Student: The target is a DUF7480 domain-containing protein from Serratia.

Target sequence: MKKILLLFIPLFISGCPMGDKVNLRPAKATVAGSKICIFVDRNDMEREESLLKVAIWQYGNDNYDYEKSYVNTPVALEPGKCVPGVDEYDFIPGEGYSIIVSTPLHPYEAGFIVWKRGEEVVLESN

Starting nanobody: QVQLAESGGGLVQPGGSLRLSCSASGGLGGALYVGWYRQAPGKQRELVASIWNVVDDYTNYADSVKGRFTISRDNVEKRVYLEMNNLKPEDTAVYYCNAYIGRRNYWGQGTQVTVSS

Predicted complex (target, then binder):
Amino acid sequence: MKKILLLFIPLFISGCPMGDKVNLRPAKATVAGSKICIFVDRNDMEREESLLKVAIWQYGNDNYDYEKSYVNTPVALEPGKCVPGVDEYDFIPGEGYSIIVSTPLHPYEAGFIVWKRGEEVVLESN
Amino acid sequence: QVQLAESGGGLVQPGGSLRLSCSASGGLGGALYVGWYRQAPGKQRELVASIWNVVDDYTNYADSVKGRFTISRDNVEKRVYLEMNNLKPEDTAVYYCNAYIGRRNYWGQGTQVTVSS
């Protein structure tokens, strides 16, 4: 029996030596024009990829709060560019979120807590 | 705080079947990953089957269980199942559910599966 230790620790793995395991990569969050922008850094995405799905989960909820599929609607995801569709979601100050951005090559995950300071949206890494 | 619970273990004869169930206090709908692991006495914990919540559910199986075990997700009941068929004595172990939710891993307490000759 093969020992596939990397499957036991799917956390934050930059790559699996065993091949076809899901290769989860990081995504990042920033604030642009008072809106939250999710993007994949150029170091984590070598080239433009097809965007397949965006999912948003508010910590503590039973299900994903938002899911949008692009499988039938061709949309490009460029390194460093904001993932489309996230600006449709109303983030609640004080809550934490996990955002999954899926392409044919990788799922990308960002996590953060949303705060407000007056009118300014502020993100706390988690 | 997410808490996982396994059920469905027990004693079965070789060739028999069992279905394990995993649930979470906040539901498994937010899980990016759910995996079933097992640990026999004196052995290391090993992956048995896993399911990833990407565009389509992506499943993996240990070679020793391929064709006999099936992992599945039920979003209505908010559970993940491991259907185990044609059980063999070497499948005897404590089976654990593992879920990756909100950038954290959670483990259940385990459920005993015993396949007696």
């Amino acid at each position: 029996m093969k020992k596939i230790l990397l499957l036991f620790i799917p956390l934050f793995i930059s790559g699996c030596p065993m091949g076809d395991k899901v290769n989860l990569r990081p995504a990042k969050a920033t604030v642009a024009g008072s809106k939250i922008c999710i993007f994949v850094d150029r170091n984590d995405m070598e080239r433009e990829e097809s965007l397949l799905k965006v999912a948003i989960w508010q910590y503590g909820n039973d299900n994903y709060d938002y899911e949008k599929s692009y499988v039938n609607t061709p949309v490009a995801l460029e390194p460093g560019k904001c993932v489309p569709g996230v600006d449709e979601y109303d983030f609640i100050p004080g809550e934490g979120y996990s955002i999954i951005v899926s392409t044919p090559l990788h799922p990308y995950e960002a996590g953060f807590i949303v705060w407000k300071r007056g009118e300014e949206v502020v993100l706390e890494s988690n | 705080q997410v808490q996982l619970a396994e059920s469905g273990g027990g004693l079965v004869q070789p060739g028999g079947s069992l279905r394990l169930s995993c649930s979470a206090s906040g539901g498994l709908g937010g899980a990016l990953y759910v995996g079933w692991y097992r640990q026999a006495p004196g052995k290391q914990r090993e992956l048995v089957a896993s399911i990833w919540n990407v565009v389509d559910d992506y499943t993996n199986y240990a070679d020793s269980v391929k064709g006999r075990f099936t992992i599945s997700r039920d979003n209505v009941e908010k559970r993940v199942y491991l259907e185990m068929n044609n059980l063999k004595p070497e499948d005897t172990a404590v089976y654990y559910c593992n879920a990756y939710i909100g950038r954290r891993n959670y483990w259940g307490q385990g459920t005993q599966v015993t396949v007696s000759s």

Tutor: All structures and effects on binding here are computed, and none has been tested by experiment.

Student: Numbering each chain sequentially, what do the binder mutations G102N and N105R do?

Tutor: They are computed to be strongly unfavorable. In CDR3, Gly102 grazes target Trp57 and Tyr59, and Asn105 grazes target Pro10. The mutant has no reliable binding pose, which such faint contacts don't explain. The starting sequence stays as the working design.

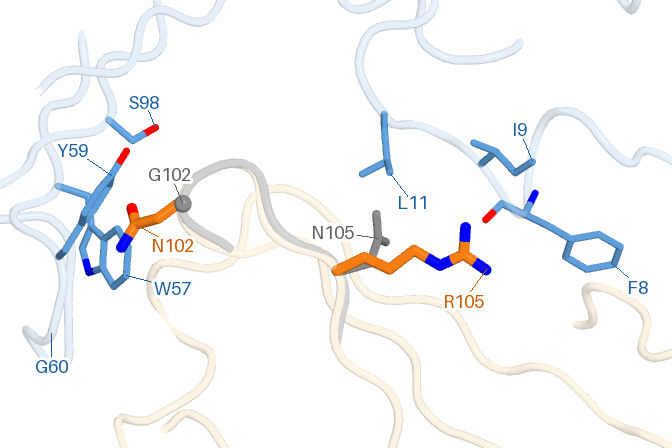
G102N and N105R overlaid on the earlier pose, with old side chains gray, new ones orange, and target residues, including Trp57 and Tyr59, blue. In every panel, a dashed line is a polar contact in that particular model; some don't hold up in repeat predictions, and the text doesn't count them.

Student: What about G30L, Y33H, Y58D and Y100I?

Tutor: This design is computed to be very unfavorable and cannot be placed with confidence. Binder Tyr58 normally rests on target Val22, while Tyr100 lies against target Leu24 and hydrogen-bonds to Glu109. Isoleucine's side chain cannot make that bond, and aspartate is a poor partner for valine, so either may contribute.

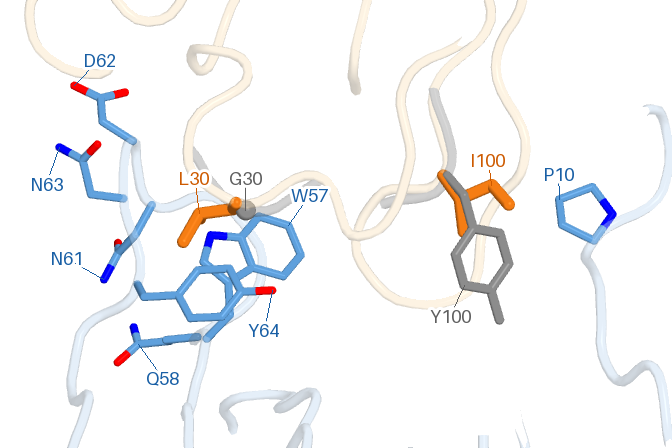
Y100I and G30L overlaid on the earlier pose, with target Trp57, Asp62 and Tyr64.

Student: And G30L and Y100I with G26S and Y33F?

Tutor: Also strongly unfavorable in the calculation, with no dependable pose. Keeping binder Tyr58 and a benzene ring at 33 doesn't rescue it. Losing Tyr100 is a shared suspect, but so is leucine at 30, where glycine skims target Trp57, Asp62 and Tyr64.

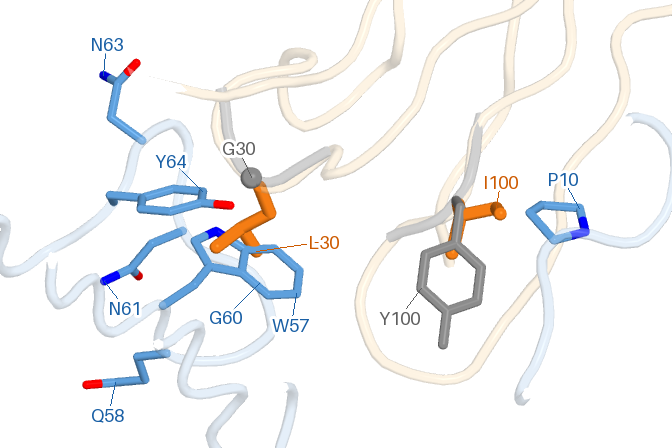
Y100I and G30L superimposed on the earlier pose, with target Trp57, Asn61 and Tyr64.

Student: How do Y33H and I101F fare?

Tutor: The pair is computed to be highly unfavorable, and its placement is uncertain. Binder Tyr33 has no steady contact, whereas Ile101 sits against target Trp57. Phenylalanine may be too bulky there, though the histidine could also matter.

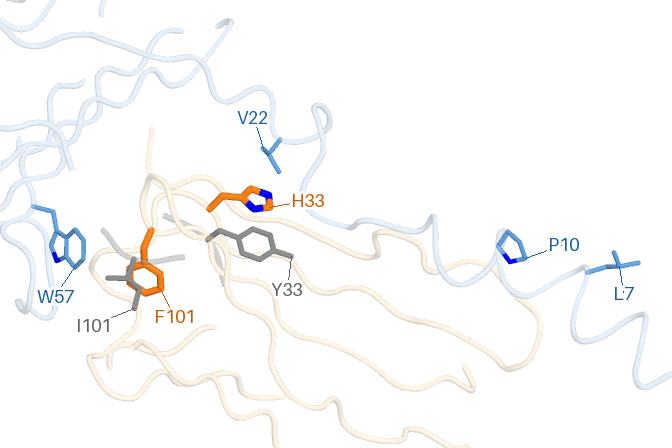
Y33H and I101F, with target Val22 and Trp57.

Student: What happens with G29V and R103S?

Tutor: They are computed to be very unfavorable, leaving no trustworthy pose. Binder Gly29 makes a backbone-to-backbone hydrogen bond with target Asp62, and Arg103 leans on target Glu109. Valine may restrict the CDR1 backbone, while serine offers less surface than arginine.

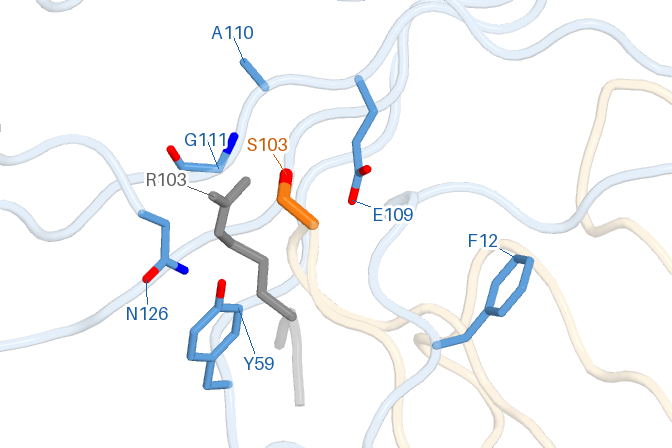
R103S, with target Glu109, Ala110 and Gly111.

Student: And G26V, N53D, G102I and N105I?

Tutor: The computed effect is heavily unfavorable, with no settled pose. All four original residues only brush the target, so their contacts explain little. Branched side chains replacing two glycines might strain the binder's loops.

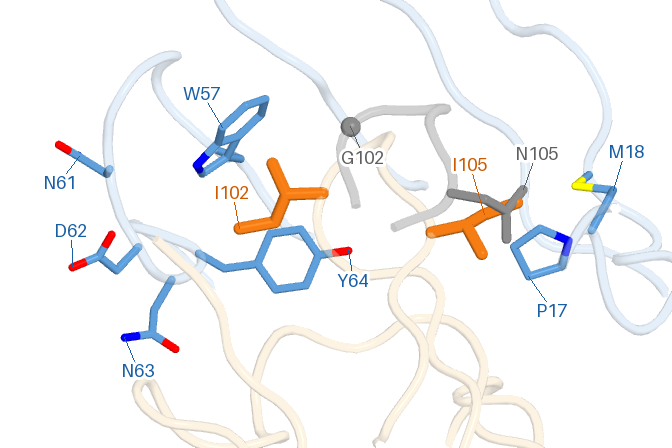
G102I and N105I, with target Trp57, Asn61 and Asp62.

Student: What about I101A and R103F?

Tutor: These are computed to be strongly favorable and enter the working design. Binder Ala101 still touches target Trp57, and Phe103 covers target Ala110 and Gly111 as well as Glu109. The small alanine and glycine plausibly leave a flat surface for a ring, though the two mutations aren't separated. The pose shifts: binder Gly29 moves its backbone bond from target Asp62 to Asn61, and framework Lys78 gains a hydrogen bond to target Asn63.

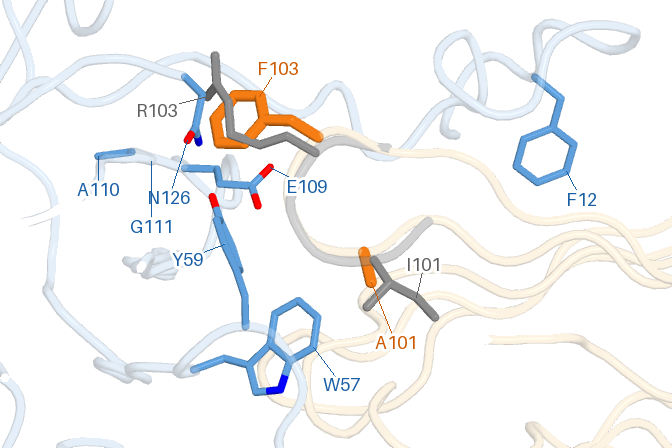
R103F and I101A, with target Trp57, Glu109, Ala110 and Gly111.

Student: How do G30F, G35D, W52L and Y58R fare?

Tutor: Together they are computed to be favorable, and all four join the working design. Where glycine only skimmed the surface, binder Phe30 lies against target Trp57 and Asp62, bonding backbone to backbone with the latter. Binder Leu52 gives up tryptophan's contacts with target Asp20 and Leu24, keeps Val22 and adds Pro107. Binder Arg58 trades packing against target Lys21 and Val22 for a hydrogen bond to the Pro104 backbone. Binder Asp35 makes no lasting contact.

As the pose moves, binder Tyr33 reaches target Val22, Val55 reaches target Val71, and the Gly102 backbone bonds to target Glu109. Binder Gly29 loses its bond, and Val54 leaves target Pro107. The new nonpolar packing may outweigh the losses, but no single mutation can be credited.

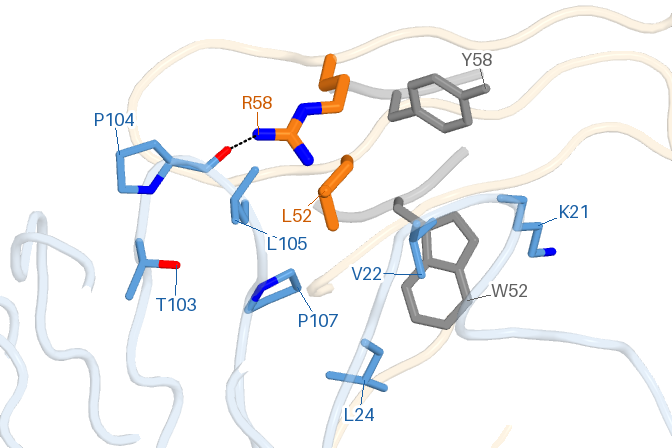
Y58R and W52L, with target Val22, Pro104 and Pro107.

Student: What do L52F and G102D do?

Tutor: They are computed to be sharply unfavorable, and the pose becomes unreliable. Binder Gly102 bonds through its backbone to target Glu109, so aspartate could bring two negative charges together. Phenylalanine might also crowd leucine's place beside target Val22 and Pro107.

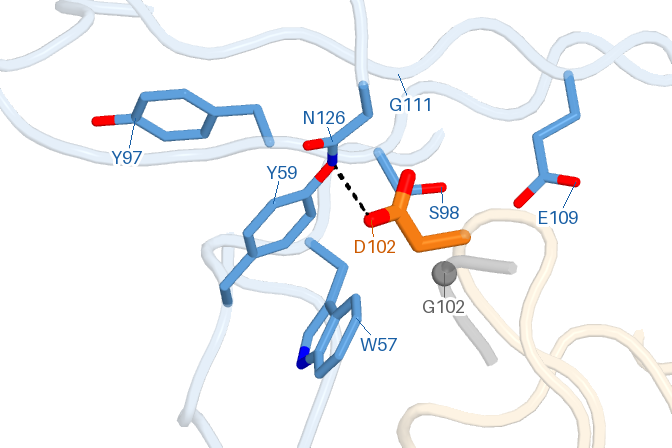
G102D, with target Trp57, Tyr59 and Glu109.

Student: And G27T with D35L?

Tutor: That combination is computed to be very unfavorable, without a convincing placement. Binder Gly27 only grazes target Asp62, and Asp35 has no steady target partner, so the contacts leave this unexplained.

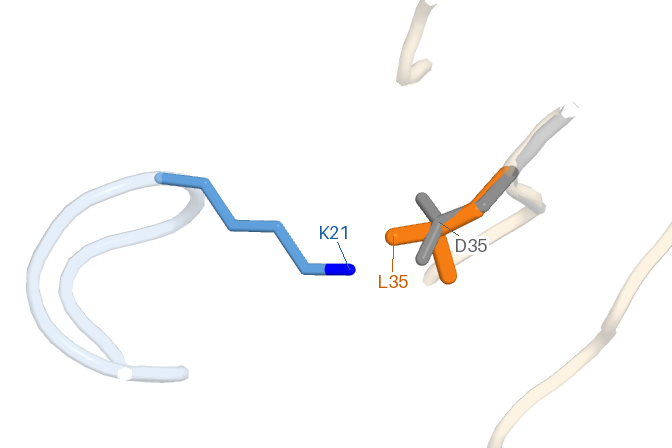
D35L overlaid on the earlier pose, with target Lys21.

Student: What about G29I and Y33D?

Tutor: The computed result is strongly unfavorable, with no dependable pose. Binder Tyr33 now rests on target Val22, a nonpolar contact that aspartate would probably forfeit. Isoleucine may also stiffen CDR1 where Gly29 passes target Asp62, Asn63 and Tyr64.

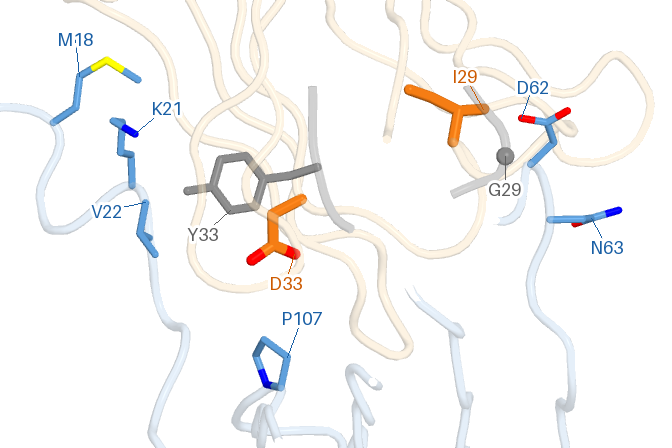
Y33D and G29I, with target Val22, Asp62 and Asn63.

Student: How about G26L and G102S?

Tutor: This design is computed to be unfavorable. Binder Leu26, like glycine, hardly meets target Asp62. Binder Ser102 keeps the backbone bond to target Glu109, sits against Trp57 and Tyr59, and hydrogen-bonds to the latter. In the shifted pose, binder Tyr33 bonds to the target backbone at Val22 and Leu24, while binder Leu32 leaves target Leu24 for Pro107. That move may be costly, but the contacts don't clearly account for the outcome.

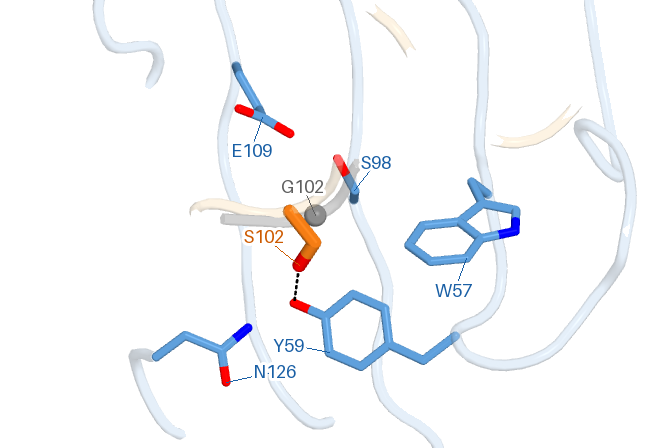
G102S, with target Trp57, Tyr59 and Glu109.

Student: What happens with G29D, Y33W, L52R and F103M?

Tutor: They are computed to be highly unfavorable. Binder Met103 still covers target Glu109 through Gly111 and Trp33 adds target Lys21, but Arg52 loses target Pro107. The pose changes: the binder's Phe30 backbone bond switches from target Asp62 to Tyr64, Val55 leaves target Val71, and Arg58 releases target Pro104. Aspartate near target Asp62, or arginine on a nonpolar patch, may drive this.

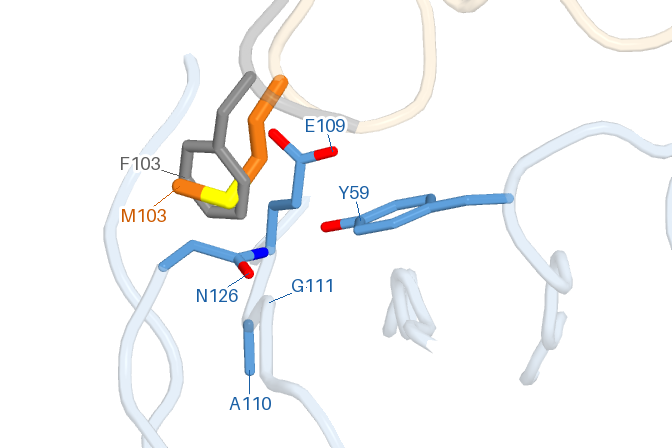
F103M, with target Glu109, Ala110 and Gly111.

Student: And L32W with G102Y?

Tutor: The pair is computed to be very unfavorable and has no reliable placement. Binder Leu32 fits against target Leu24 and Ile100, and Gly102 lies close to target Glu109. Either site may lack room for a large ring in this pose.

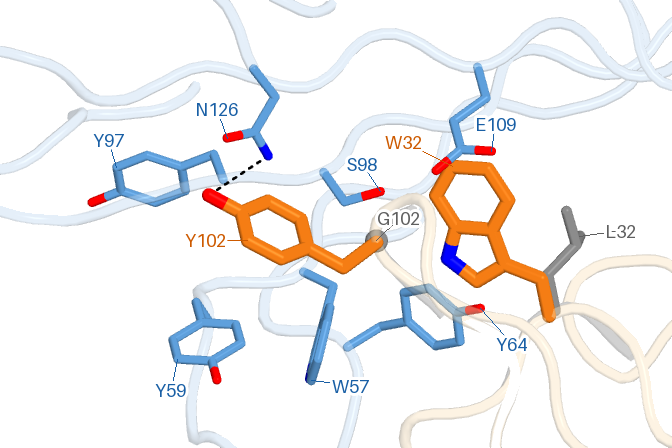
G102Y and L32W, with target Trp57, Tyr59 and Glu109.

Student: What about G29F, Y100G, A101D and G102W?

Tutor: These are computed to be strongly unfavorable. Binder Gly100 loses tyrosine's packing and its hydrogen bond to target Glu109, while Asp101 puts a charge against target Trp57. Binder Trp102 covers target Glu109 through Gly111, but the pose shifts: binder Leu32 leaves target Leu24, Tyr33 leaves target Val22, and Phe30 loses its backbone bond. The new packing apparently cannot compensate.

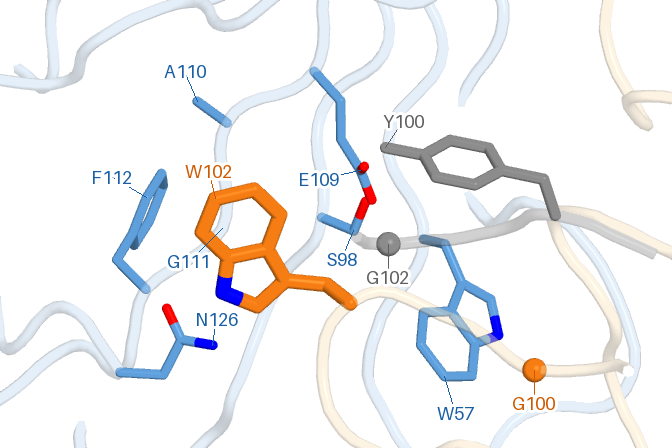
G102W and Y100G, with target Trp57, Glu109, Ala110 and Gly111.

Student: Which design is best overall?

Tutor: The one carrying G30F, G35D, W52L, Y58R, I101A and R103F. It is computed to be far more favorable than the start, with a confidently predicted interface.

Final sequence: QVQLAESGGGLVQPGGSLRLSCSASGGLGFALYVDWYRQAPGKQRELVASILNVVDDRTNYADSVKGRFTISRDNVEKRVYLEMNNLKPEDTAVYYCNAYAGFRNYWGQGTQVTVSS

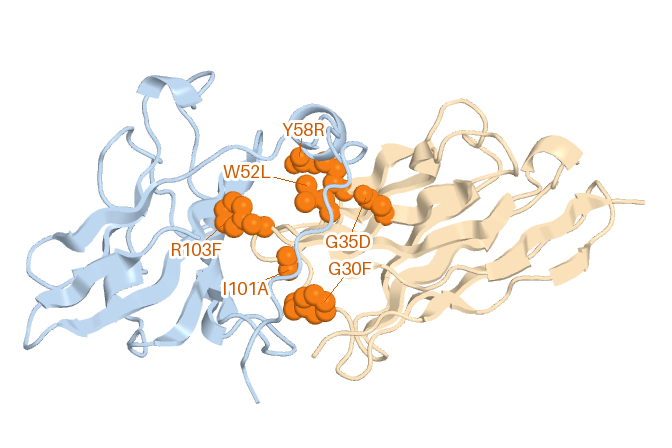
The final complex, with the target pale blue, the binder pale orange and the mutated side chains as orange spheres.

Student: So what does this target want from a binder?

Tutor: The predictions favor aromatic binder residues at three main sites: Phe30 on target Trp57 and Asp62, Tyr100 on target Leu24 and Glu109, and Phe103 across target Glu109 to Gly111. Binder Leu32, Tyr33, Leu52 and Val55 cover nonpolar target residues, including Val22, Leu24, Val71 and Pro107, while binder Arg58 and Lys78 supply hydrogen bonds.

They also favor keeping CDR3 small at Ala101 and Gly102, and retaining the CDR1 glycines at 26, 27 and 29. They disfavor removing Tyr100, enlarging Leu32, or placing acidic side chains near target Asp62 and Glu109. Because the mutations always come in groups, each single-position preference is an inference.